# Fitting a minibinder to a DinB-like domain

Greasy side chains gain from being buried, while charged and polar ones need a partner to replace the water they lose. This site on a bacterial DinB-like domain-containing protein presents both kinds side by side: aromatic rings, several histidines and an acidic loop.

The target: MTTSLTPFFAGWDVHHQRIVKMIAPLTHEQLLLQSAPHMWHVSILAAHVIGARAFWFHEIMHEGPPEIAGWSGLDDFEESARPVERLVQGLNETWAMIAAVLDRCTLADLDATFERVYPTHMRIFTRQSLIMRVLTHDAHHGGEISQILGMHGVTAIDW

The 89-residue starting minibinder: GRDFDYAKRRELDEEDFDEDELTEEELEFIREIFEELAEELIEELEEKFPGFRPYYRDQYELEYVMEFKENDDGEEVLQVTVYLVRDYW

Structure prediction before any mutation:
């Protein structure tokens, strides 16, 4: 019997839920907290997590329902509205896509290849490399969000 | 979704360049134009979007494209473009 990818990535589900728990209770003003002048604030970091998930899984790997395409623009420079409700929705919808992929795929599916076209060249990515890229991207920016909130005395989780 | 965030471009007189064999001097001139366009693009983004910061520039990369083409006015040009491309690192 072939095992799905889900057991290997159970920690990612936990990490995703912690990002949601950090974001969901924030006020508008807390979404604008940043570690220093000129650094990205919390709402942009959250939108960036969502946008990357949508880009790599939906645009490049062609996963998830067509509605996911709407999330890849959430971290656009022109985007002006990133209220908590929208960020939580984006996190949960993009995670549902990722979780469905992990439930469906097995180790054999990790060798699948996908192209990203750049203006002058193209790169080939394996599914394995894109899963790892998105996981580490989540962790990297999730850590930045956690640090910003901690620096400002915001507690998202009660022990 | 968008694969490319922003671009800056300039049209150069095609007569100044040999499409089949660019000299080192011509390539250096084009490189200088690319550098100028890249600086203009980044400065514009920093001015328009306070959330765009040099620290986070590692999340993007610059792609440089030149193309001999006919523009909308029917003129033969060398179009040089700098794209800001999301890397999602």
């Amino acid at each position: 019997m072939t095992t799905s990818l889900t057991p290997f990535f159970a920690g990612w589900d936990v990490h995703h839920q912690r990002i949601v728990k950090m974001i969901a209770p924030l006020t508008h003003e807390q979404l604008l907290l940043q570690s220093a002048p000129h650094m990205w604030h919390v709402s942009i970091l959250a939108a960036h997590v969502i946008g990357a998930r949508a880009f790599w899984f939906h645009e490049i790997m062609h996963e998830g329902p067509p509605e996911i395409a709407g999330w890849s623009g959430l971290d656009d420079f022109e985007e002006s509205a990133r209220p908590v409700e929208r960020l939580v929705q984006g996190l949960n919808e993009t995670w549902a896509m990722i979780a469905a992929v992990l439930d469906r795929c097995t180790l054999a599916d990790l060798d699948a290849t996908f192209e990203r076209v750049y203006p002058t060249h193209m790169r080939i990515f394996t599914r394995q490399s894109l899963i790892m890229r998105v996981l580490t991207h989540d962790a990297h920016h999730g850590g930045e969000i956690s640090q910003i909130l901690g620096m400002h005395g915001v507690t998202a989780i009660d022990w | 979704g968008r694969d490319f965030d922003y671009a800056k471009r300039r049209e150069l007189d095609e007569e100044d360049f040999d499409e089949d064999e660019l000299t080192e001097e011509e390539l250096e001139f084009i490189r200088e134009i690319f550098e100028e366009l890249a600086e203009e693009l980044i400065e514009e983004l920093e001015e328009k979007f306070p959330g765009f910061r040099p620290y986070y520039r590692d999340q993007y990369e610059l792609e440089y494209v030149m193309e001999f083409k006919e523009n909308d006015d029917g003129e033969e040009v060398l179009q040089v473009t700098v794209y800001l491309v999301r890397d999602y690192w």

Every structure and binding outcome here is a prediction, and nothing has been measured. Each round mutates the working design, the best so far, and is compared with it.

## The loop facing the target's W40 and F77

Round 1 makes Y56F, and the variant is predicted to associate far more readily than the starting design. The tyrosine lies against the target's M39 and W40, whereas phenylalanine has no lasting contact, and the binder's P54 now meets M39. Shedding the hydroxyl may let the loop settle more comfortably. Y56F is carried forward.

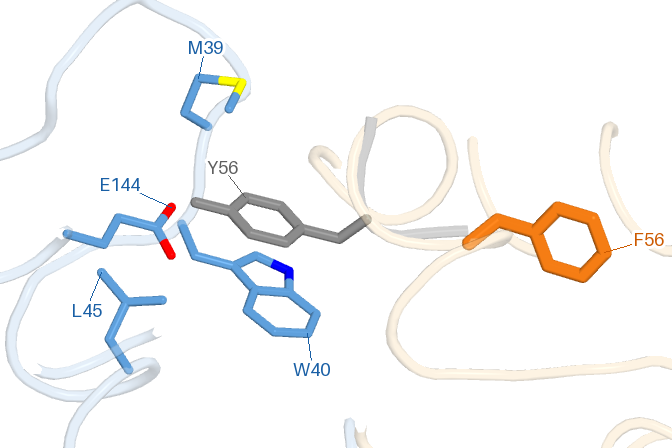
Y56F near the target's M39 and W40, with the old side chain gray, the new one orange and target residues blue. Throughout, dashed lines are the polar contacts of just the one model drawn; the description keeps to bonds found in a majority of the models.

In round 2, F49Y/E61H appears to leave the modelled binder better at binding. Position 49 keeps the target's F77 and trades E78 for W40 and I44, a more hydrophobic setting for a ring. Position 61 gives up a salt bridge to the target's R123 and rests on Y118. Either change could be responsible, and both join the working design.

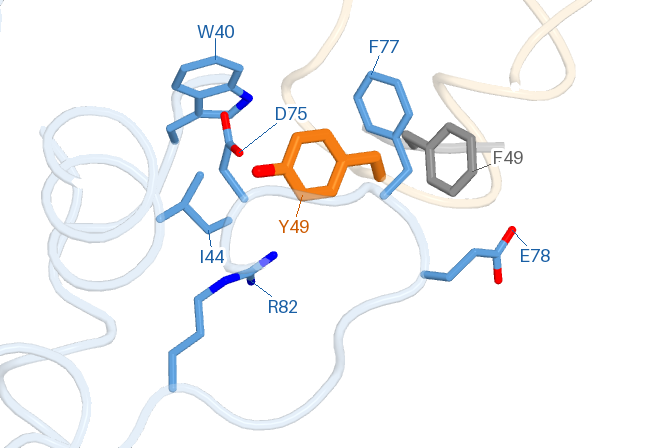
F49Y with the target's W40, I44, F77 and E78.

With Y49F/F52Y in round 3, predicted binding comes out weaker. Position 49 returns to the target's F77 and E78, while the new tyrosine, already beside F77, takes over W40 and I44. The binder's G51 loses its backbone hydrogen bond to W40, so reaching this patch from 52 may strain the loop. The pair is dropped.

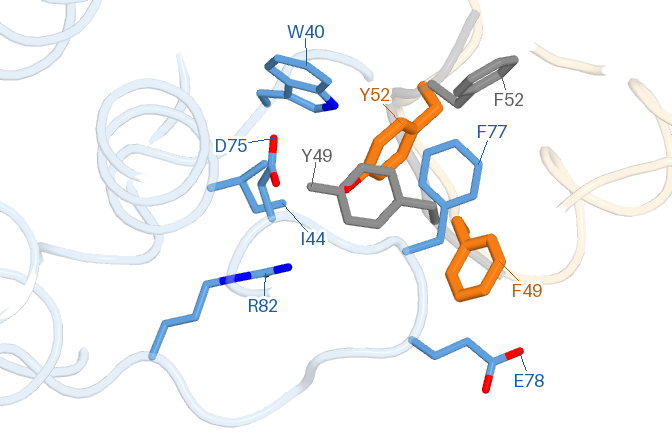
Y49F/F52Y with the target's W40, I44, F77 and E78.

## The chain ends and the central loop

Round 4 brings D3G/F52I, a variant expected to associate more readily. Glycine forfeits a salt bridge to the target's R116, isoleucine keeps position 52 against F77, and the binder's Y6 gains a hydrogen bond to E78. A flexible start to the chain or a better hydrophobic fit could explain the gain. Both mutations are kept.

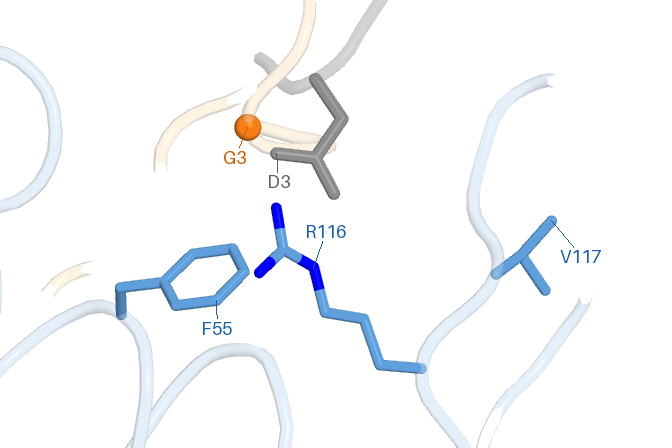
D3G beside the target's F55, R116 and V117.

Round 5's D58Y/Y88H leaves the binder much worse at binding in the model. The binder's Y88 nestles among the target's H48, G51, A52, F55, W56 and H137 and hydrogen-bonds to D75. The smaller histidine holds only F55 and W56. The new Y58 reaches the target's M39 and W40, and the whole pose shifts. An underfilled pocket is a plausible cause, and the working design stands.

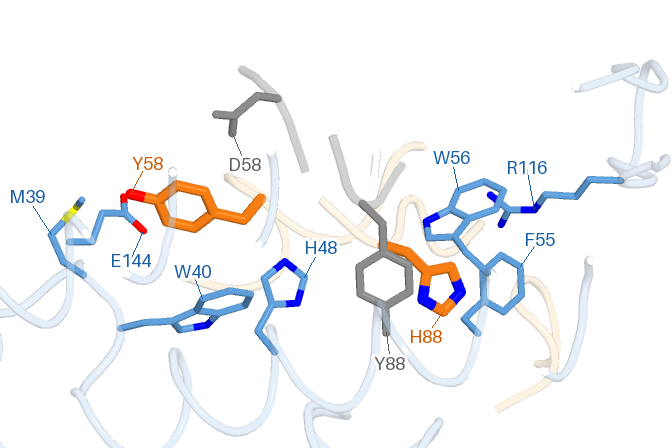
D58Y/Y88H with the target's M39, W40, H48, F55 and W56.

With R2P in round 6, computed binding is weaker. Arginine only grazes the target, while proline rests against its E59. Elsewhere, the binder's F4 leaves Y118, and its Y6 loses a hydrogen bond to the F77 backbone. Proline's rigidity may disturb the residues that follow, and it is not adopted.

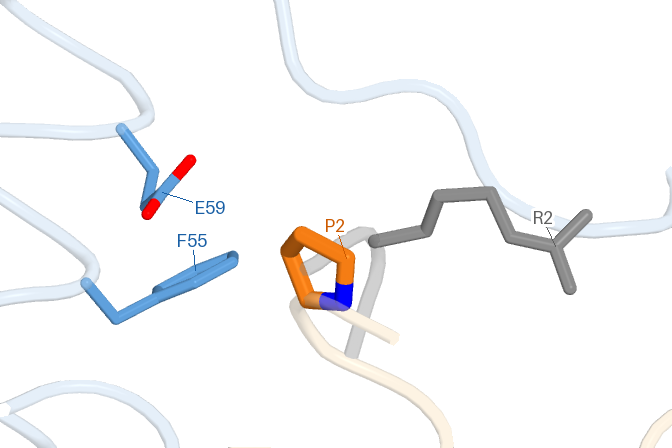
R2P near the target's F55 and E59.

The F56W/R57L variant of round 7 is predicted to associate less readily. Neither original residue touches the target consistently. Tryptophan spreads across the target's W40, I44 and D75 through F77, while leucine just brushes F77. The binder's Y49 loses I44 and its P54 loses M39, suggesting that the large ring displaces useful neighbors. Both changes are discarded.

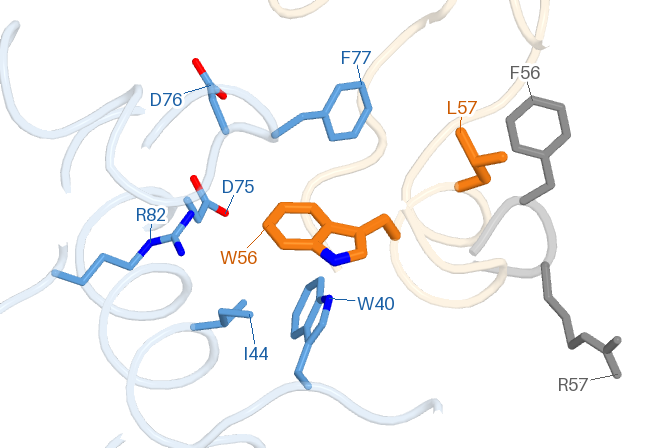
F56W/R57L by the target's W40, I44 and F77, with the old binder overlaid on the new pose.

In round 8, R2Q/Y60H appears to make the modelled binder worse. Position 2 goes from glancing contact to hydrogen bonds with the target's R116 and V117. Histidine keeps the tyrosine's partners, W40 and F77, but offers them a smaller, more polar ring, which may cost more than the new bonds repay. The pair is set aside.

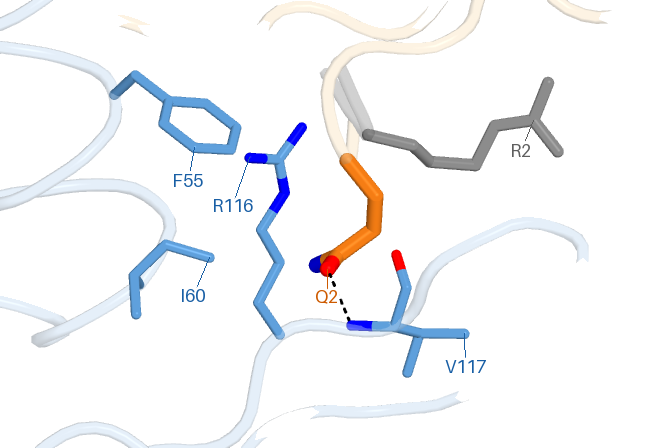
R2Q with the target's F55, R116 and V117.

## The binder's strands and aromatic side chains

With I52L/V85Q in round 9, predicted binding is much weaker. Leucine meets the target's F77 as isoleucine does. Valine covers the target's Y118 and P119, but glutamine keeps only P119, and the binder's F4 loses both. A polar amide probably suits this hydrophobic patch poorly, although leucine may contribute. Neither stays.

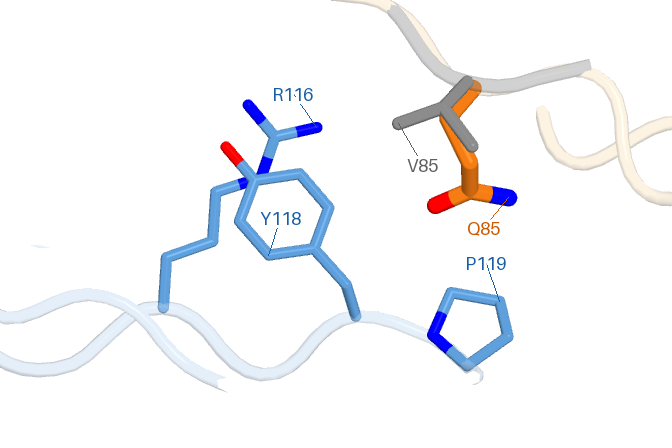
V85Q beside the target's R116, Y118 and P119.

Round 10 removes two hydroxyls with Y55F/Y88F, and the variant is expected to associate less readily. The binder's residue 55 loses its hydrogen bond to the target's W40 backbone and moves from M39 toward I44 and F77. Residue 88 loses its bond to D75, along with H48, G51 and H137. The hydroxyls may hold these rings in place, and both tyrosines remain.

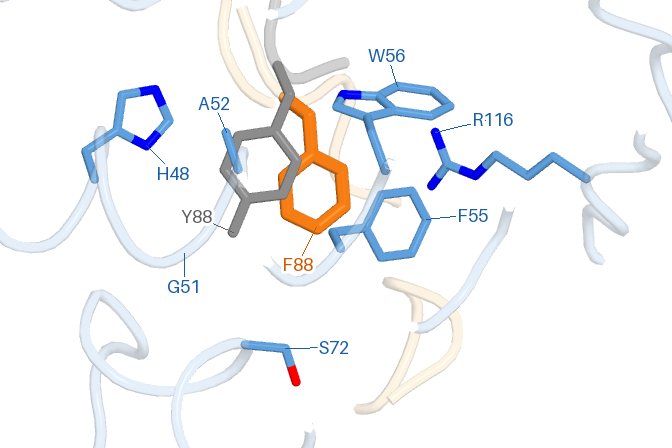
Y88F among the target's H48, G51, A52, F55 and W56.

Round 11's Y55I/Y83L leaves the modelled binder far worse at binding. Isoleucine keeps none of the tyrosine's hold on the target's M39 and W40. Leucine still reaches P119, but the binder's F4 comes away from that patch. Branched side chains may be poor substitutes for a flat ring at either position, and neither is kept.

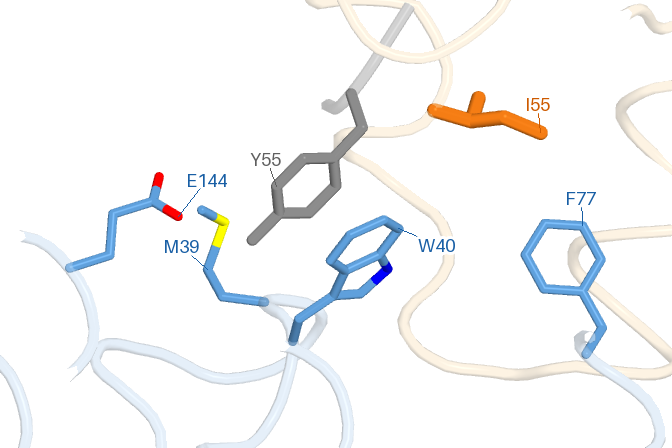
Y55I near the target's M39, W40 and F77.

With Y6F/Y83S in round 12, computed binding again comes out much weaker. Phenylalanine stays on the target's F77 but lacks the tyrosine's hydrogen bonds to that backbone and to E78. Serine scarcely reaches P119. Two large losses now involve Y83, hinting that its ring matters, though it never changes alone. The working design is unchanged.

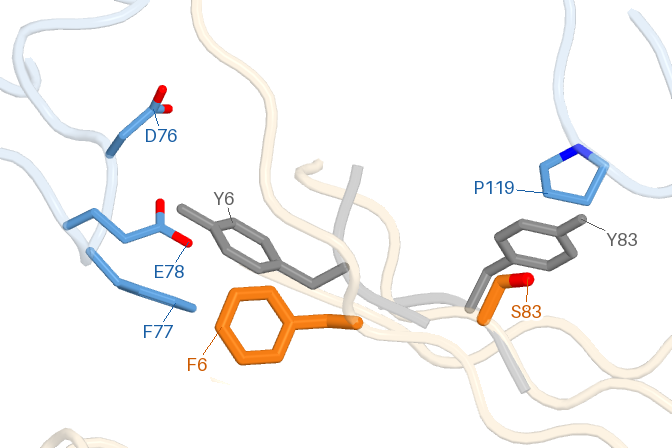
Y6F/Y83S with the target's F77, E78 and P119.

## Around the target's acidic loop

Round 13 tries Y60W/R86Y, which is predicted to associate less readily. Tryptophan meets the same target residues as before, W40 and F77. Tyrosine at 86 preserves the backbone hydrogen bond to the target's R116 but cannot form arginine's salt bridge to D75. Losing a positive charge beside an acidic loop is a reasonable explanation, and the pair is dropped.

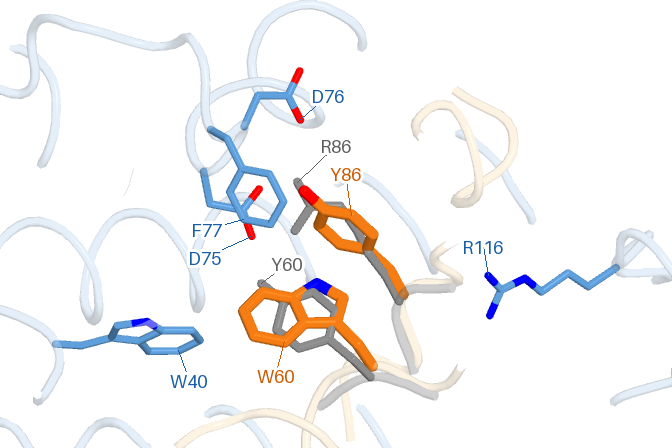
Y60W/R86Y with the target's W40, D75, F77 and R116.

In round 14, Y6I/R86K appears to leave the modelled binder no better or worse. Isoleucine gives up the tyrosine's contacts with the target's F77 and E78. Lysine keeps the salt bridge to D75 and adds one to D76. Either Y6 matters less than its contacts suggest, or lysine compensates. The working design stays as it is.

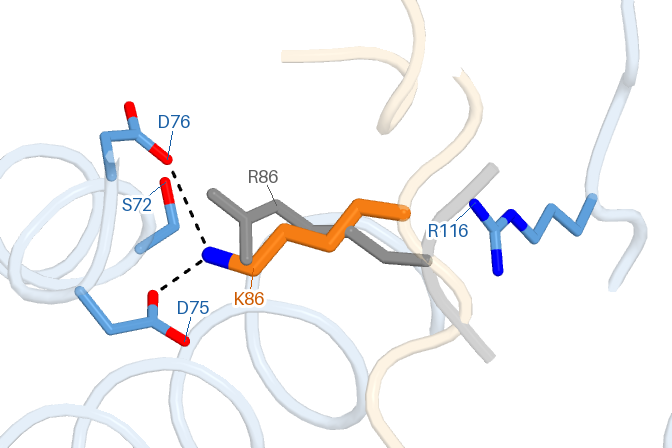
R86K near the target's D75, D76 and R116.

With G1S in round 15, predicted binding is about equal. Glycine and serine alike only skim the target's F55 and E59, so a small addition here probably has little to act on. Glycine remains.

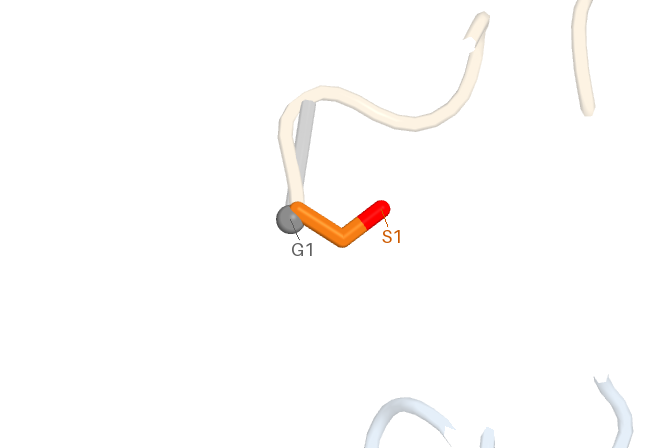
G1S, with no target residue near enough to be drawn.

The R86K/Y88R variant of round 16 is expected to associate far less readily. Lysine again pairs with the target's D75 and D76. Arginine at 88 touches F55 and W56 and hydrogen-bonds to the S72 backbone, but abandons the rest of the tyrosine's pocket. Since R86K is tolerated in round 14, suspicion falls on the flexible, charged side chain replacing the ring. Neither is carried forward.

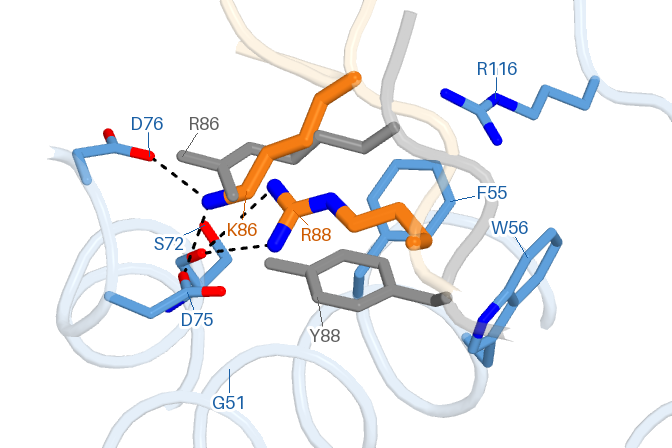
R86K/Y88R with the target's F55, W56, S72, D75 and D76.

Round 17's Y6N/D87W leaves the binder much worse at binding in the model. Asparagine loses the tyrosine's hydrogen bonds and hardly reaches the target's F77. Position 87 switches its backbone hydrogen bond from the target's R133 to R116, and the binder's Q59 slips off H48. Round 14 also loses the Y6 contacts, so the bulky tryptophan may be the larger problem. Both are discarded.

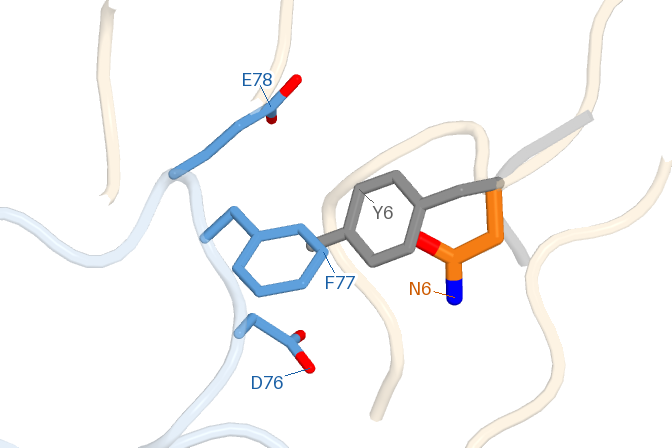
Y6N by the target's D76, F77 and E78.

## The whole interface

The best design comes from round 4 and combines D3G/F49Y/F52I/Y56F/E61H. It is predicted to bind far better than the start, with a confidently modelled interface.

Its sequence: GRGFDYAKRRELDEEDFDEDELTEEELEFIREIFEELAEELIEELEEKYPGIRPYFRDQYHLEYVMEFKENDDGEEVLQVTVYLVRDYW

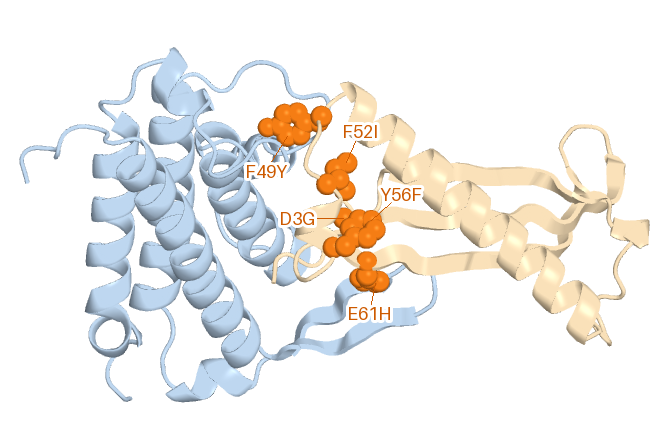
The final complex, with the target pale blue, the binder pale orange and the mutated side chains as orange spheres.

The predictions favor tyrosine at binder position 88, filling the pocket by the target's F55 and W56 and bonding to D75. Around the target's W40 and F77, they favor Y49, I52, Y55 and Y60. Over its Y118 and P119, they favor the nonpolar surfaces of F4, Y83 and V85, with H61 alongside. A positive charge at 86 suits the acidic loop, and the binder's Q59 supplies hydrogen bonds to the target's histidines.

Most of these preferences come from paired mutations or from contacts alone, so they are tentative. The clearest single gain is phenylalanine at 56, which makes no lasting target contact itself. The predictions argue against proline at 2 and, less directly, against tryptophan at 56 or 87, a polar residue at 85, and replacing the tyrosines at 55, 83 and 88.